Side-Chain Swaps in an Antibody Fv Against FlgN

The target is the flagellar biosynthesis protein FlgN from Enterobacterales: MSSAAERVKILLRDLKQDTQHYDSLRVLLLAQRDAMIECNGEKTEEIGRELLDIYQQLHSSAQRRSATLSAFKLATDATGIQSLLPRLPPPVREQADSWWRSLELRASECQQLNERNGMLLNNQVEMLDSLINNRPEDYLYQR

The starting Fv, with its heavy chain (HC) and light chain (LC) each numbered sequentially, is: VH: QITLKESGPTLVKPTQTLTLTCTFSGFSLTESFMIRSWIRQPPGKALEWLALINSHDLKINNPSLKSRLTVTKDTSKNQVVLTMTNMDPVDTATYYCARSGIFTNDVYWGQGTLVTVSS VL: DIQMTQSPSSLSTSVGDRVTITCRASQGILLFLAWYQQKPGKAPKLLIYEADSLQSGVASRFSGSGSGTDFTFTISSLQPEDVATYFCQQDLGPPWTFGQGTKLEIK

The two are predicted to dock like this:
Amino acid sequence: MSSAAERVKILLRDLKQDTQHYDSLRVLLLAQRDAMIECNGEKTEEIGRELLDIYQQLHSSAQRRSATLSAFKLATDATGIQSLLPRLPPPVREQADSWWRSLELRASECQQLNERNGMLLNNQVEMLDSLINNRPEDYLYQR
Amino acid sequence: QITLKESGPTLVKPTQTLTLTCTFSGFSLTESFMIRSWIRQPPGKALEWLALINSHDLKINNPSLKSRLTVTKDTSKNQVVLTMTNMDPVDTATYYCARSGIFTNDVYWGQGTLVTVSS
Amino acid sequence: DIQMTQSPSSLSTSVGDRVTITCRASQGILLFLAWYQQKPGKAPKLLIYEADSLQSGVASRFSGSGSGTDFTFTISSLQPEDVATYFCQQDLGPPWTFGQGTKLEIK
């Protein structure tokens, strides 16, 4: 059953990478707010391109996670993750669960920052408006 | 080919500030999500990770060194700079810069530079 | 911080012998453990990543195993060029921490 073990390994690697992505996302969302307040259009546009790159990575990670949950015949949302994590071997079960909860907190913080920046962008360029419509929590919770 | 080179003073007096520069070269200059780290190794002792900065300006310092560390980057010069304040003889070590991607096997190290802290 | 404890601190053995080095993490790090080789005056060289994956260009006599907190590094048949210091590193996240090293020598 190298296929099942390999899917779990990919999931764990993706969760680790997503932690780094959310940490970078937080930095960029804070910088985006500062650039908007300064009315620095060039910096705002550059940060916007970096944000889209991170969102693309989070989306790809969510797609792989959804495929893994489907392969185990689980729901492809948070319910499926909650069903999968307790079934992991004891050496990794508690750490993976703690790690997922940490990701939920990171995503929630980024969502709040993104929504606050959206309130600043109601008169801004179209690129920034499209970035506000991305919801960081959606990459974890699969609506 | 990716290469890293550390540069800066090799002798520093106690209480002075150390500034080290890592210069990158290679085909990976446009890659996102790269982490650039500073790591040191006192003679005969374990490696100690100091700080990182990534392509998106995420900065993390080793909490054991608190506010002594500042890491910055200059993308136009393709450089990362470490500043470490209030040097002490216990900080004598070989200082390395390293670059890693998202994948755990994508790691490159500089050759290191020995920094001696003494009167 | 995740403390990495490595055993033994030094080892002297003969060419052709099997070498085993262990590494224990103070808390779980899943599979995110790397093994490095360091020769005097040189930067560390990555041998094993994600506990058991062999880095490209590394000889097949090197292997790793373990998960969670307990990890093992093995050289199946020691060669003269394997004289070095070997380190484990947790690669779960910053602050990254390293084992104190195992100095390997040939009798």

Every structure and binding effect here is computed, so each is a plausible estimate and none is a measurement.

The first trial makes the swap HC N54R, at an asparagine that hydrogen-bonds to target S24. Should the binder carry this swap, its predicted affinity will fall sharply. No reliable bound structure emerges, but arginine is probably too long for a site that suits a compact amide.

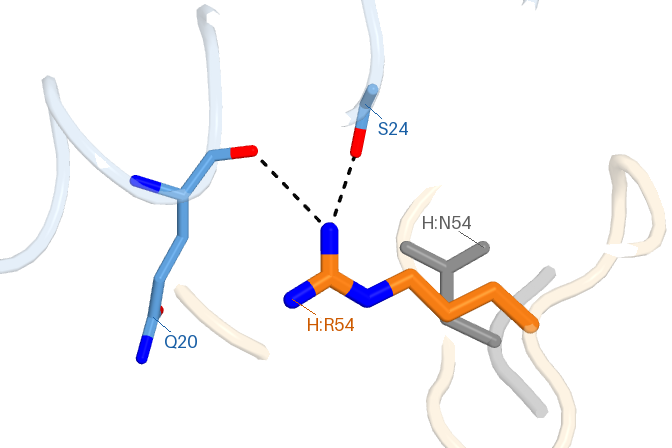
HC N54R is shown near target Q20 and S24, with the old side chain gray, the new one orange and target residues blue. Each close-up shows one of several predicted models, with close polar atoms joined by dashes; the discussion ignores those that don't recur across predictions.

The second trial, HC H56L, replaces a histidine that rests against target S24, L28, E50 and I54 and hydrogen-bonds to E50. The computed verdict is strongly detrimental. The binder cannot be placed with confidence, perhaps because leucine offers neither the flat ring nor its hydrogen-bonding nitrogens.

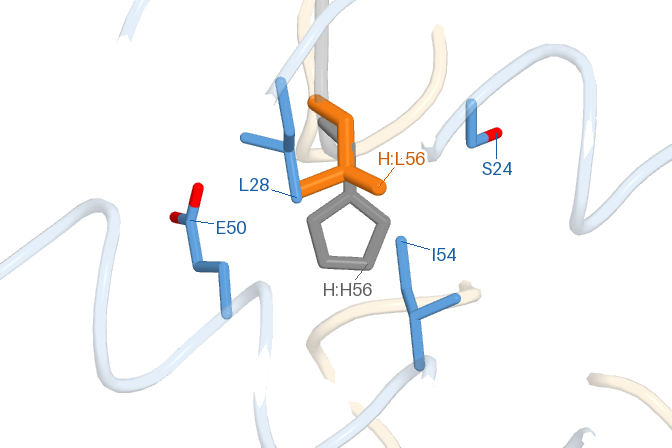
HC H56L is shown with target S24, L28, E50 and I54.

Next, LC D91W changes an aspartate that holds target K16 through a salt bridge and a backbone hydrogen bond. The calculations indicate that the swap heavily disfavors complex formation. They leave the new contacts uncertain, although a broad, rigid indole may simply not fit beside the lysine.

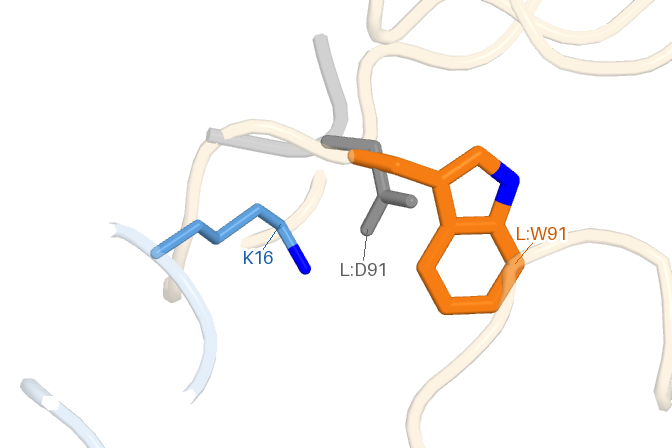
LC D91W is shown beside target K16.

The fourth trial is LC L31F, at a leucine lying against target K9. With this swap, the binder is predicted to grip better. Phenylalanine keeps that contact and also reaches target L12, and the added nonpolar packing seems to outweigh a lost salt bridge between LC D52 and target K9. This variant becomes the running best.

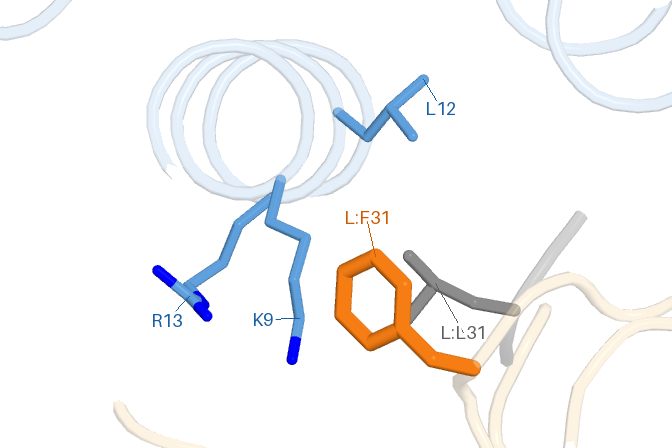
LC L31F is shown with target K9, L12 and R13.

LC F31D then exchanges that ring, which touches target K9 and L12, for an acid. Should the binder carry it, affinity is expected to drop steeply. The model finds no dependable binding arrangement. Despite the nearby lysine, this position appears to need nonpolar surface more than a complementary charge.

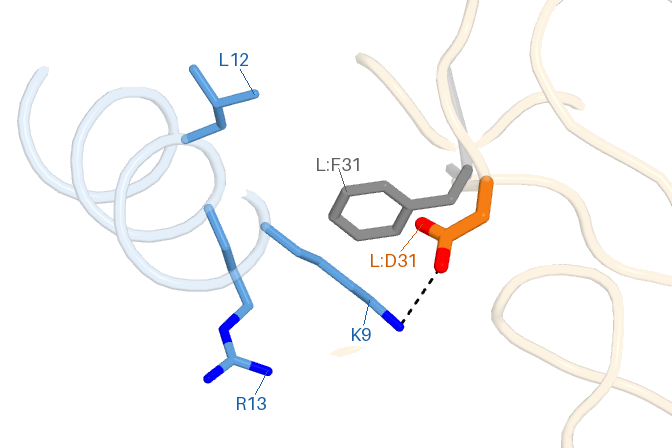
LC F31D is shown with target K9, L12 and R13.

The sixth trial combines HC F33L, N54F and L58K. Beforehand, HC F33 lies against target H21, D53, I54 and Q57, HC N54 hydrogen-bonds to target S24, and HC L58 covers target D23 and V27. The predicted verdict is severely detrimental. The new leucine retains only target I54, the phenylalanine merely grazes target S24, and the lysine forms a salt bridge with target D23. Elsewhere, HC H56 trades target I54 for V27, LC L30 loses target L12, and LC D52 regains its bridge to target K9. Lost packing and hydrogen bonding plausibly outweigh the new charge pairs, though no single swap can be blamed.

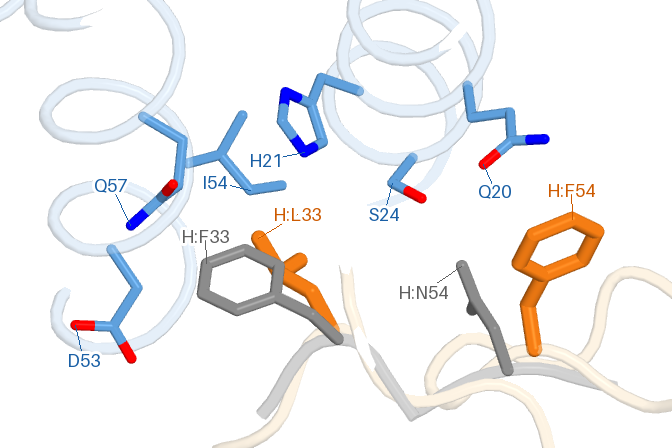
HC F33L and N54F are shown with target Q20, H21, S24, D53, I54 and Q57.

The seventh trial joins HC L58F, HC T104E and LC F32L. HC L58 contacts target D23 and V27, HC T104 just brushes target K16, and LC F32 nestles against target L12, K16 and W99. By calculation, the set strongly disfavors the complex. Without a trustworthy structure, the contributions of these swaps cannot be separated.

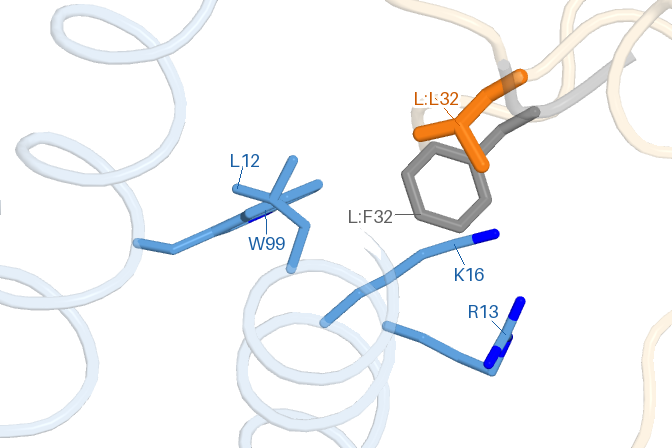
LC F32L is shown with target L12, R13, K16 and W99.

The eighth trial, LC F32I, alters only the ring that meets target L12, K16 and W99. With isoleucine there, the modelled grip is far weaker. Of those partners only K16 remains, suggesting that a short, branched side chain cannot span the patch as a phenyl ring does.

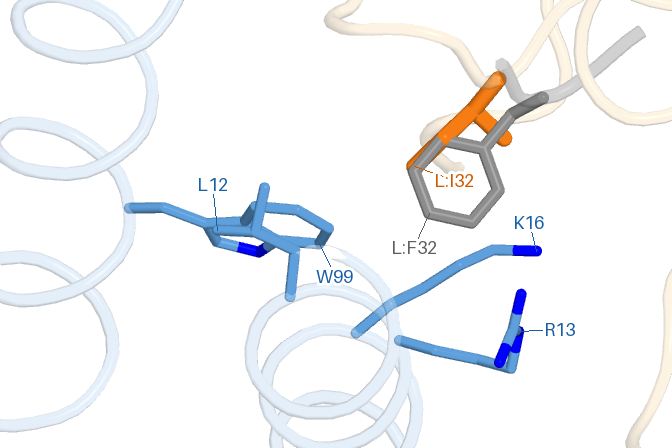
LC F32I is shown among target L12, R13, K16 and W99.

LC F32Y instead adds a hydroxyl to the same ring, with the same target neighbors. Should the binder carry tyrosine, its computed affinity will fall a long way. The ring still meets target K16 and W99 but loses L12. LC L30 also parts from target L12 and W99, and HC L58 from target V27. The hydroxyl may demand room or a polar partner, shifting the surrounding packing.

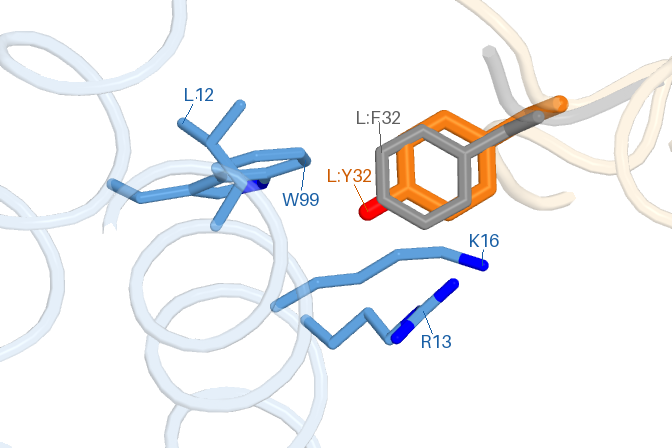
LC F32Y is shown among target L12, R13, K16 and W99.

The tenth trial brings together HC N54L, HC D57E and LC D91S. The original residues respectively hydrogen-bond to target S24, skim target V27 and pair with target K16. The computed verdict is highly detrimental, and no convincing complex results. Leucine cannot reproduce the asparagine's side-chain hydrogen bond, which may contribute, but the trial isolates no cause.

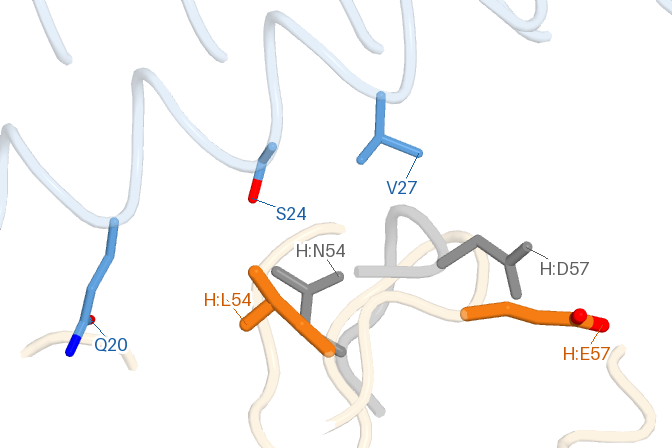
HC N54L and D57E are shown with target Q20, S24 and V27.

Next comes HC I35Q, at an isoleucine that makes only glancing contact with target Q20 in the running best. The calculations indicate that the swap favors complex formation. The new glutamine hydrogen-bonds to target Q20, although HC I102 loses contact with target Q17. An amide likely suits this polar partner better than a hydrocarbon does. The running best now carries both LC L31F and HC I35Q.

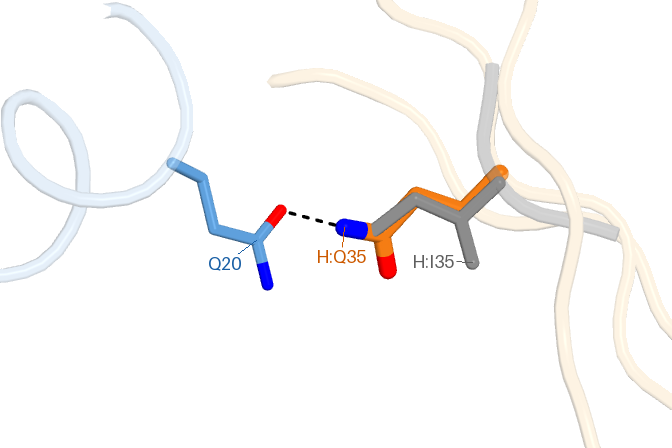
HC I35Q is shown beside target Q20.

The twelfth trial is LC F32D, where the ring now touches target L12, R13, K16 and W99. With aspartate, the binder is expected to grip less well. A salt bridge to target K16 replaces the ring's packing, while LC L30 loses target L12 and HC F103 gains target Q17. The charge pair seems to repay only part of the lost nonpolar contact.

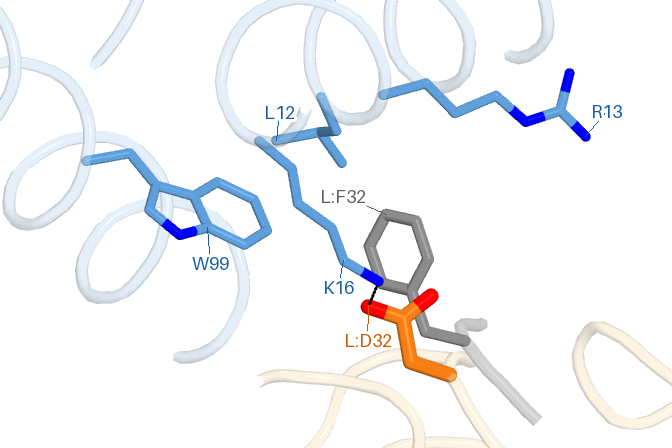
LC F32D is shown with target L12, R13, K16 and W99.

HC N54S shortens the residue that hydrogen-bonds to target S24. Should the binder carry serine, its predicted affinity will fall. Serine scarcely reaches target S24, and LC F32 slips away from target R13. Polarity alone appears insufficient here, since the bonding group must also sit at a suitable distance.

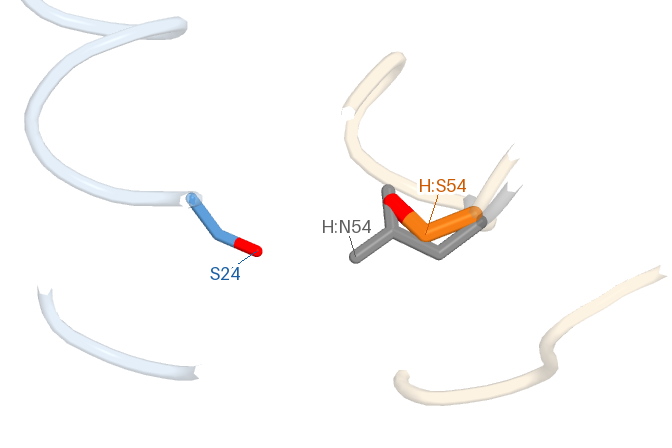
HC N54S is shown beside target S24.

LC D91R reverses the charge of the residue that makes a salt bridge and a backbone hydrogen bond with target K16. The computed verdict is essentially neutral, and the running best keeps its aspartate. With arginine, the bridge disappears but the backbone bond survives, while HC I102 regains target Q17 and LC F32 loses target R13. The negative charge therefore seems dispensable, and flexible arginine may find room where tryptophan cannot.

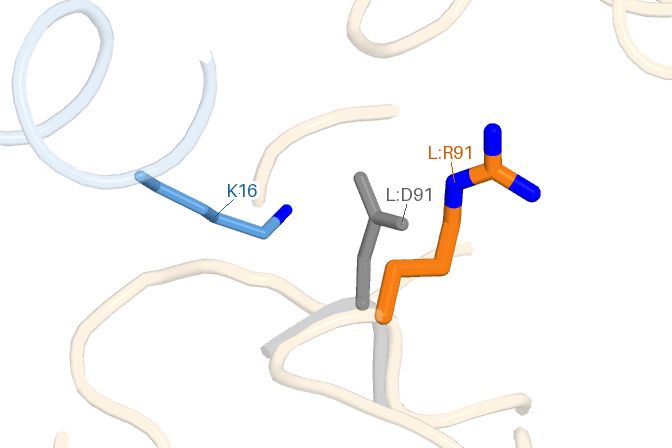
LC D91R is shown beside target K16.

The fifteenth trial combines HC R36Y, HC F103T and LC S53E, at positions with no consistent target contact. The calculations indicate that together they favor complex formation, and all three join the running best. The two HC residues still lack a stable contact, and LC E53 only brushes target K9. The contacts do not explain the gain, and no one swap can take the credit.

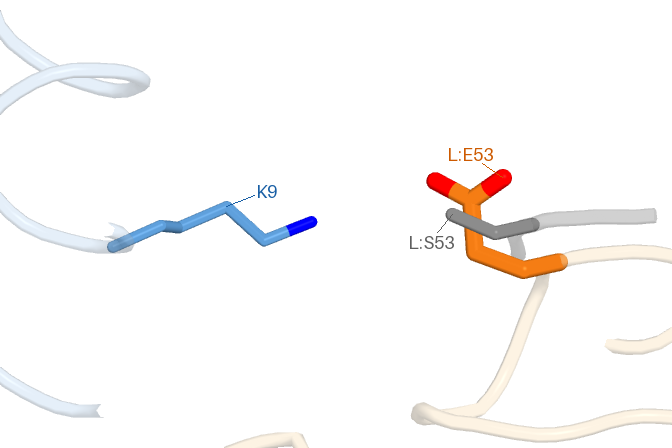
LC S53E is shown near target K9.

The best design overall carries HC I35Q, R36Y and F103T with LC L31F and S53E, and is predicted to bind far better than the start, through a confidently modelled interface. Its sequence is: VH: QITLKESGPTLVKPTQTLTLTCTFSGFSLTESFMQYSWIRQPPGKALEWLALINSHDLKINNPSLKSRLTVTKDTSKNQVVLTMTNMDPVDTATYYCARSGITTNDVYWGQGTLVTVSS VL: DIQMTQSPSSLSTSVGDRVTITCRASQGILFFLAWYQQKPGKAPKLLIYEADELQSGVASRFSGSGSGTDFTFTISSLQPEDVATYFCQQDLGPPWTFGQGTKLEIK

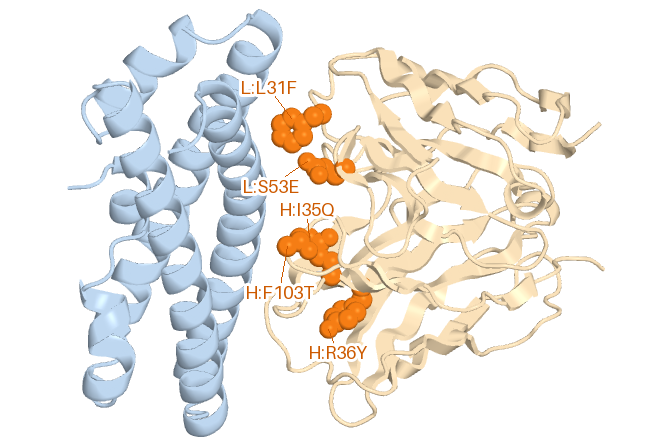
The whole final complex is shown with the target pale blue, the binder pale orange and side chains that differ from the start as orange spheres.

Against this helical surface, the predictions favor phenylalanine at LC 31 and LC 32. Together with LC L30 and L92, these rings cover a patch built around target K9, L12, R13, K16 and W99. LC E50 pairs with target R13, and LC 91 keeps a backbone hydrogen bond to target K16 as either aspartate or arginine. On the heavy chain, the favored design sets the rings of F33 and H56 around target I54 and lays HC L58 across target D23 and V27. It also uses polar groups of matching reach: HC Q35 for target Q20, HC N54 for target S24, HC H56 for target E50 and HC S32 for target D53.

The predictions argue against trading the LC 31 and LC 32 rings for acids, even beside lysines, and against isoleucine or even tyrosine at LC 32. They likewise disfavor a longer or shorter side chain at HC 54, leucine at HC 56 and tryptophan at LC 91.